Student: How does the starting minibinder sit on its target, a DUF1934 domain-containing protein?

Target: MKKRISYECLLVNGPVKEKVKYKEIGDHYEVKGVHHISFEVEGKPMHIQYDDTHVHLVNDQSVLHFNKDMRVPNKYTLPYGVVELYTKVISLEYREGTMKFIYELYDQEHLVTKAYMMVHYSDIDEEGMPS

Starting design: NMELIEKDGYGLVIQVIMLINGDKDAELIMKVVKLSKELKEKVKINDSPQTYLDFAKSLLKLIKEKGGGLSKFNKKRIIRMIEQYIDYLEKELQ

Here is the predicted structure of the unmutated complex.
Amino acid sequence: MKKRISYECLLVNGPVKEKVKYKEIGDHYEVKGVHHISFEVEGKPMHIQYDDTHVHLVNDQSVLHFNKDMRVPNKYTLPYGVVELYTKVISLEYREGTMKFIYELYDQEHLVTKAYMMVHYSDIDEEGMPS
Amino acid sequence: NMELIEKDGYGLVIQVIMLINGDKDAELIMKVVKLSKELKEKVKINDSPQTYLDFAKSLLKLIKEKGGGLSKFNKKRIIRMIEQYIDYLEKELQ
């Protein structure tokens, strides 16, 4: 179903903080209890898949897999070798129209990133119609 | 460990590499890795904010000069992150 997607994320990488915001027309659908949100940023796809236990974040930089109950290894083949990052769920809360997700990335025991993500999706209104 | 993370910008470097990988620029990734390896060797001799600042400035220059294959969005984001790191390190030197 086409929706207005509002994506916000605060990324903390050591002394560096970055707030990322997108507002796009995209899709939300649910299949067998799994929520899917997809949209494009600068022509590149972003896809968020989640349920009570799992989250999958797919974008132009990475594919990240999360499990609410345990740290999950994510392996990336890069030109210089394989990098293994562990994902950790801090909190996952969602309801119709809203998904809030706080997570951390680790290289072994070294915290790489903490992220505070919030996604809203809502029905598309007909723009420019006086009502 | 927290102090080392802040000084060496480890999380920053990983994030930069992952963003470049999203734009599929393997050559630029290898240049970033080369700078990171040089930093690691220099830190063995001098583990001070100046060593990390020299690295961050070299990284910024690399991205500005060789980042033409990156999307405008990713290149702008990477530059902003490195500039914040430079600002942090310059305050440590005061």

Tutor: Binder helix 1 lies across the target's strands near L78 and V112, helix 2 covers its P79–Y80 loop, and helix 4 follows its P15–Y22 stretch. All structures and outcomes here are computed predictions, not laboratory measurements. Each mutant is built on and compared with the reference, the best design so far.

Student: What about Y to S at position 10 and I to F at position 14?

Tutor: The mutant ranks about the same. Serine gives up contacts with target D107 and H110, while phenylalanine keeps target V112 and reaches L85. Loss and gain may cancel.

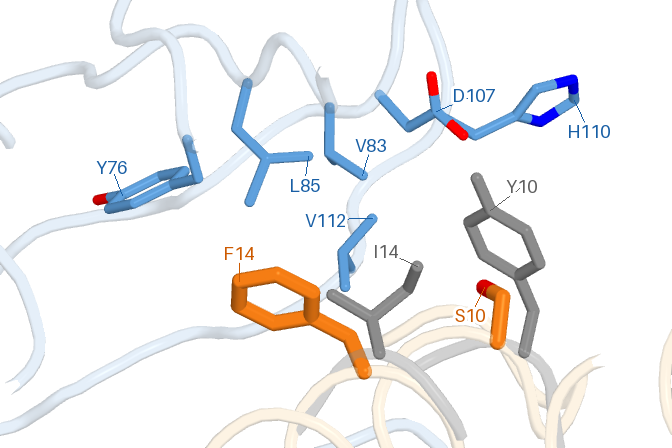
Binder Y10 to S and I14 to F near target L85, D107 and V112, with old side chains gray, new ones orange and target residues blue. Throughout, dashed lines are the polar contacts of just the one model drawn; some don't hold up in repeat predictions, and the text doesn't count them.

Student: E to P at position 6, with Q to K at position 15?

Tutor: Predicted affinity is essentially unchanged. Position 6 has no lasting target contact, and either residue at 15 only grazes the surface.

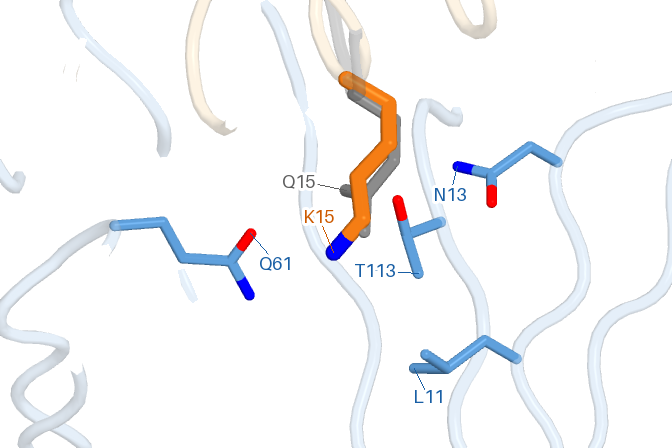
Binder Q15 to K near target L11, N13, Q61 and T113.

Student: Y to H at position 10, with D to E at position 23?

Tutor: The ranking holds level. Histidine preserves the hydrogen bond to target D107. Glutamate loses the salt bridge to target K44, suggesting that bridge is dispensable here.

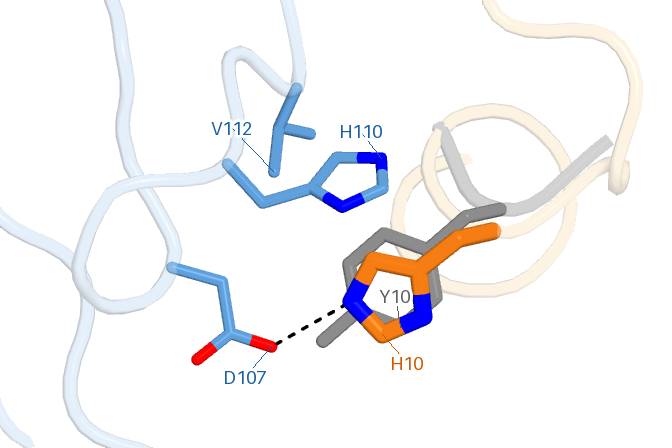
Binder Y10 to H beside target D107, H110 and V112.

Student: A to M at position 26?

Tutor: It makes little difference. Both residues rest against target P79, and the longer chain finds no new partner.

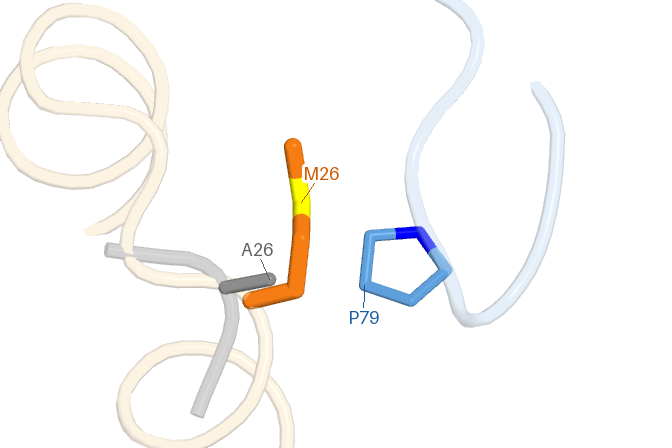
Binder A26 to M beside target P79.

Student: I to M at position 14, with G to E at position 22?

Tutor: The modelled interaction gets far stronger, and both edits enter the reference. M14 keeps the contact with target V112, and E22 gains a backbone hydrogen bond with target K44. Binder M18 now reaches target L85 and L105, and binder N21 bonds to target Y76, though some contacts elsewhere go. Helix 1 may seat better, but neither edit can be credited alone.

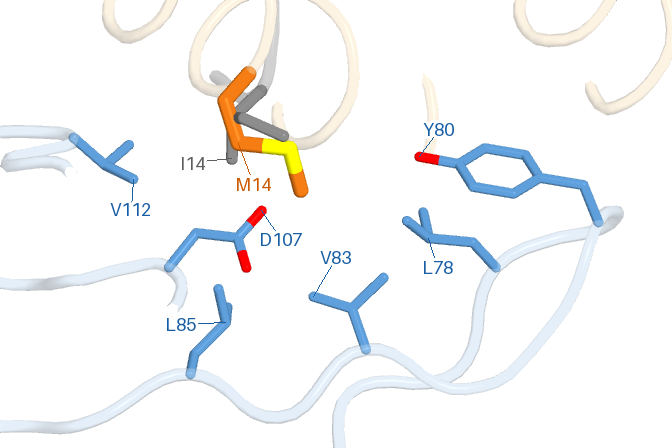
Binder I14 to M among target L78, L85 and V112.

Student: Y to F at position 85?

Tutor: This ranks better and becomes the reference. Either ring only brushes target P15 and V16, but binder Q15 gains contacts with target V112 and T113, including a hydrogen bond to the V112 backbone. Removing the hydroxyl may help indirectly, by adjusting how the helices sit.

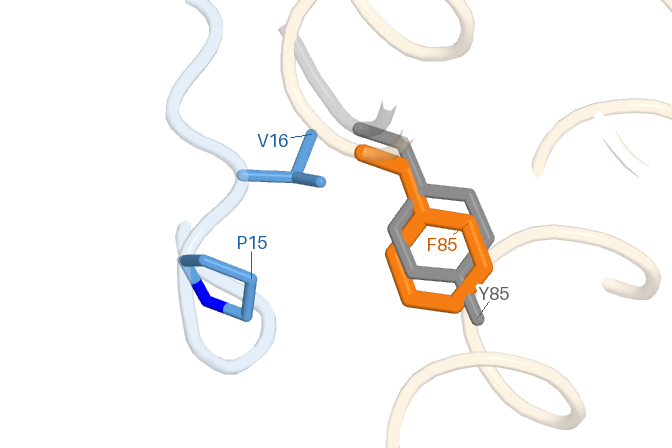
Binder Y85 to F near target P15 and V16.

Student: Y to F at position 10, with F to V at position 85?

Tutor: The pair is expected to reduce affinity. F10 lacks the hydroxyl that bonds to target D107, the smaller V85 no longer reaches target P15, and binder Q15 loses its hydrogen bond. Either edit could be responsible.

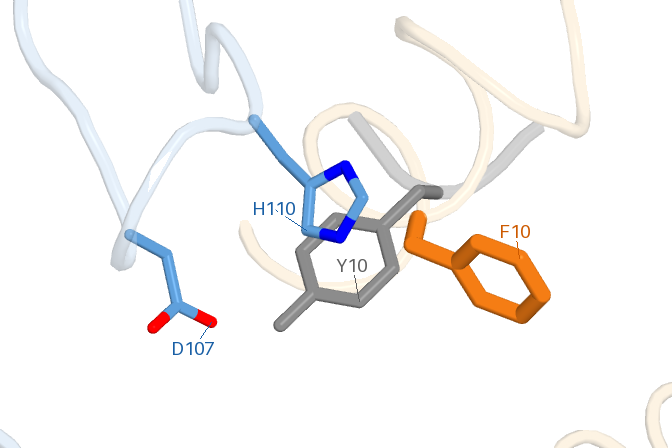
Binder Y10 to F beside target D107 and H110.

Student: And Y to N at position 10?

Tutor: The rank hardly moves. Asparagine keeps target H110 but loses the D107 hydrogen bond, so losing that bond probably does not explain the previous result by itself.

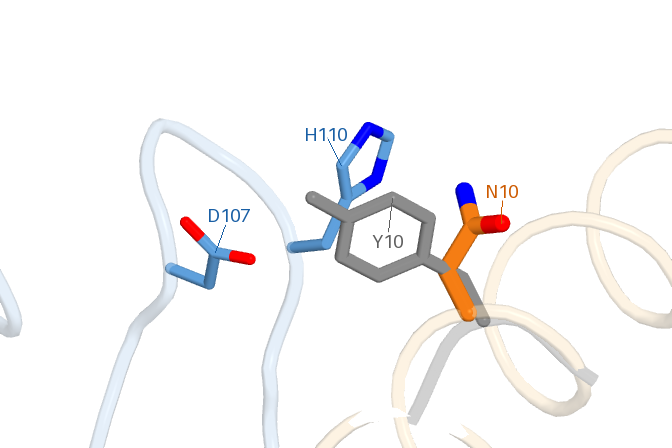
Binder Y10 to N beside target D107 and H110.

Student: G to N at position 11, with M to Q at position 14?

Tutor: That mutant ranks far worse. N11 now meets target V112, while binder positions 14 and 15 lose their hold on it. Polar glutamine may suit this nonpolar patch poorly, or a side chain at 11 may crowd the helix away.

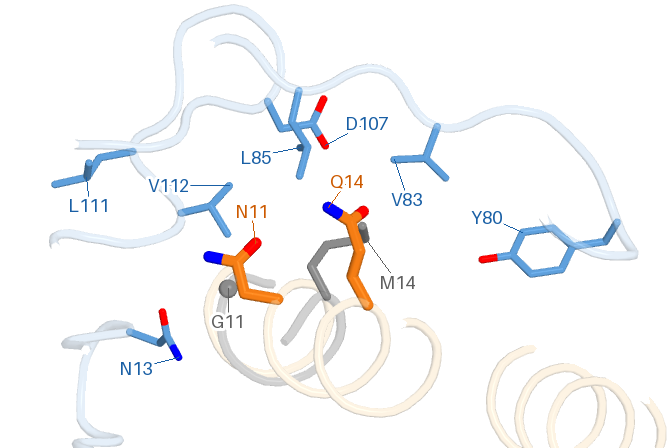
Binder G11 to N and M14 to Q near target V83, D107 and V112.

Student: N to E at position 21, with E to R at position 22?

Tutor: The modelled interaction gets weaker. E21 lies against target Y76 and L78 but lacks asparagine's hydrogen bonds to Y76 and the T77 backbone, perhaps because glutamate is longer and cannot donate one. Position 22 makes only slight contact either way.

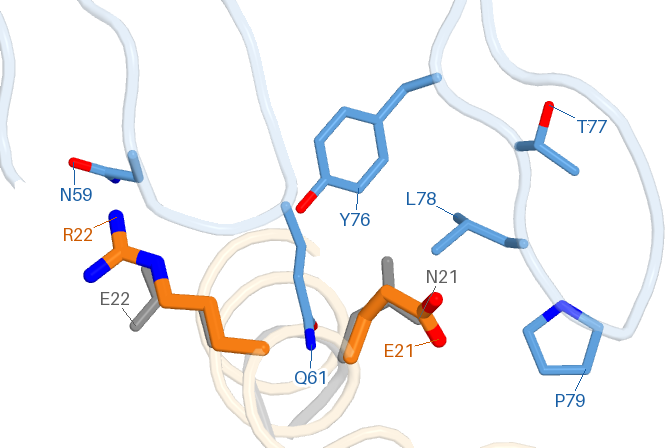
Binder N21 to E and E22 to R near target N59, Y76 and T77.

Student: M to E at position 18, with N to R at position 21?

Tutor: Together they are expected to reduce affinity greatly. Glutamate abandons the hydrophobic cluster of target Y76, L85 and L105, and arginine loses N21's hydrogen bonds. Charge seems ill suited here, though the two effects cannot be separated.

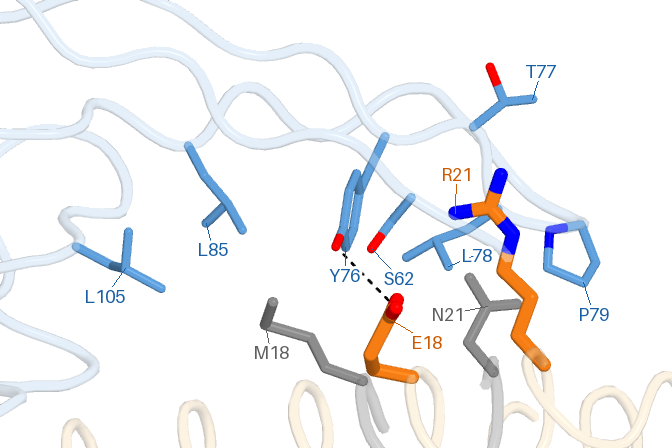
Binder M18 to E and N21 to R near target Y76, L85 and L105.

Student: F to Y at position 73, with Y to Q at position 88?

Tutor: It ranks worse. Y73 adds a hydrogen bond to target Y22 but loses V20, while Q88 still meets target P15. Binder Q15 also lets go of target V112 and T113, so the cost may be partly indirect.

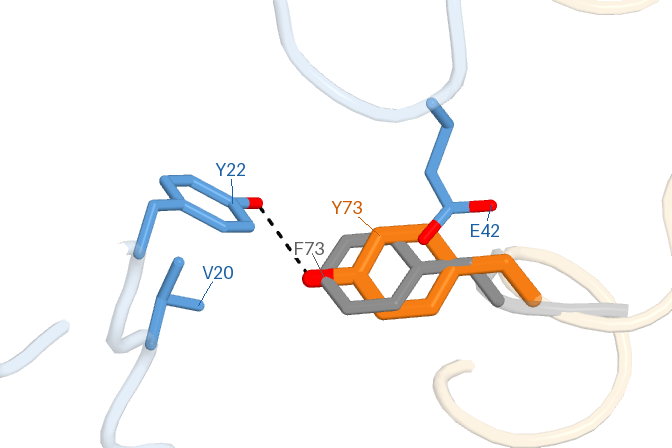
Binder F73 to Y beside target V20, Y22 and E42.

Student: M to H at position 30, with Y to F at position 88?

Tutor: Expected affinity stays similar. Histidine largely withdraws from target Y80, and phenylalanine still covers target P15, so the hydroxyl at 88 appears unnecessary.

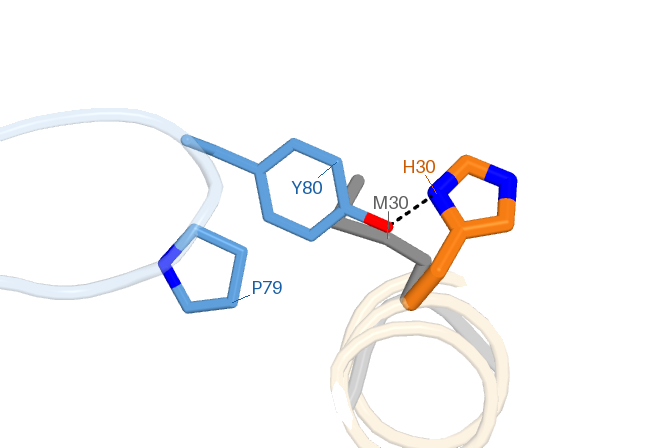
Binder M30 to H near target P79 and Y80.

Student: K to M at position 24?

Tutor: There is no real change in rank. Both side chains lean on target Q61 from a binder loop, suggesting the charge matters little.

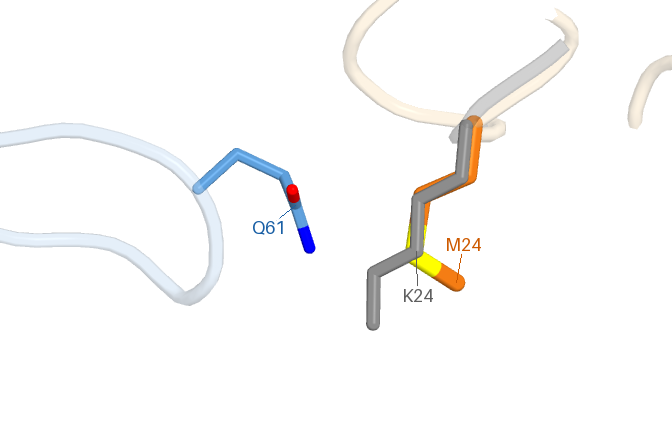
Binder K24 to M beside target Q61.

Student: D to T at position 8, with F to L at position 73?

Tutor: These are expected to enhance affinity, and both join the reference. T8 retains a backbone hydrogen bond with target N13 and contact with P15, which binder L4 now also reaches. L73 keeps target Y22 and E42 but loses V20. These small shifts do not clearly explain the gain.

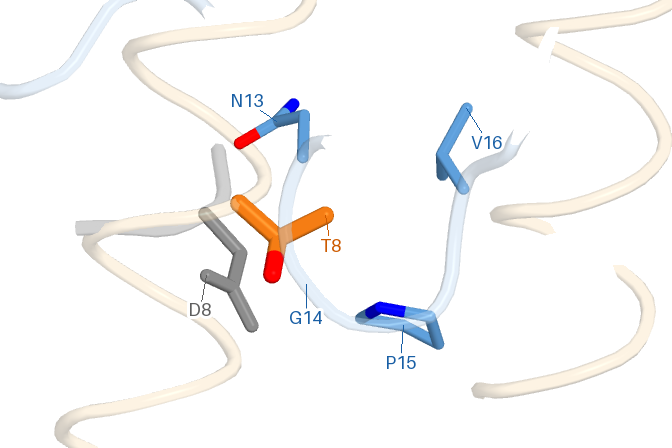
Binder D8 to T beside target N13, G14, P15 and V16.

Student: L to E at position 4, with K to N at position 24?

Tutor: The modelled interaction is about as strong as before, so the reference stays. E4 still touches target P15, and N24 hydrogen-bonds to target Q61 without evident benefit.

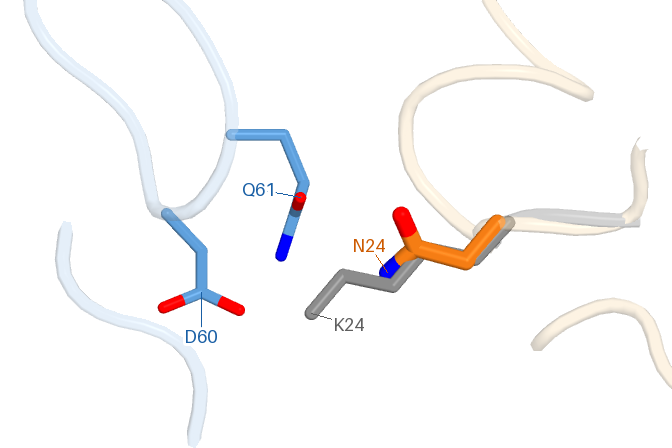
Binder K24 to N near target D60 and Q61.

Student: N to L at position 21, with I to W at position 29?

Tutor: This mutant ranks worse. Leucine keeps target L78 but cannot make asparagine's side-chain hydrogen bonds. Tryptophan trades target P79 for L78, and binder A26 loses P79 too, possibly because of the added bulk.

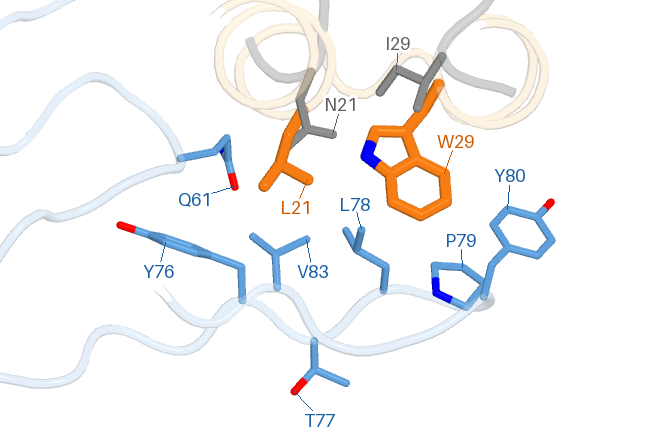
Binder N21 to L and I29 to W near target Y76, L78, P79 and Y80.

Student: Which design ranks best overall?

Tutor: The one carrying T8, M14, E22, L73 and F85. It ranks far better than the start, and its interface is predicted with confidence.

Final design: NMELIEKTGYGLVMQVIMLINEDKDAELIMKVVKLSKELKEKVKINDSPQTYLDFAKSLLKLIKEKGGGLSKLNKKRIIRMIEQFIDYLEKELQ

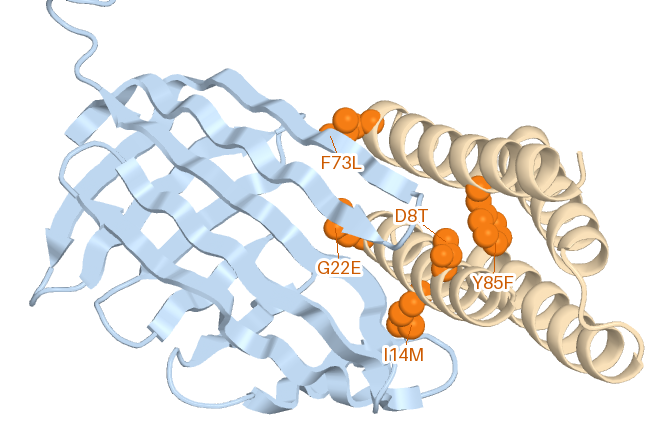
The final complex, with the target pale blue, the binder pale orange and side chains that differ from the start as orange spheres.

Student: What does this target want from a binder?

Tutor: The predictions favor a closely seated helix 1, with flexible hydrophobic methionines at 14 and 18 against target V112, Y76, L85 and L105. They also favor neutral amides: binder N21 bonding to target Y76 and T77, and binder Q15 to the target's V112 backbone. On helix 4, they favor phenylalanine over tyrosine at 85, and leucine at 73 when paired with threonine at 8. Helix 2 offers nonpolar cover for target P79 and Y80, and binder R77 and R80 pair with target E18, though no mutant edits those arginines.

Binder positions 10, 24 and 26 tolerate some variety. Avoid charge at 18 and 21, leucine at 21 with tryptophan at 29, and a polar 14 alongside a larger 11. Those warnings come from paired edits, so each position's share remains uncertain.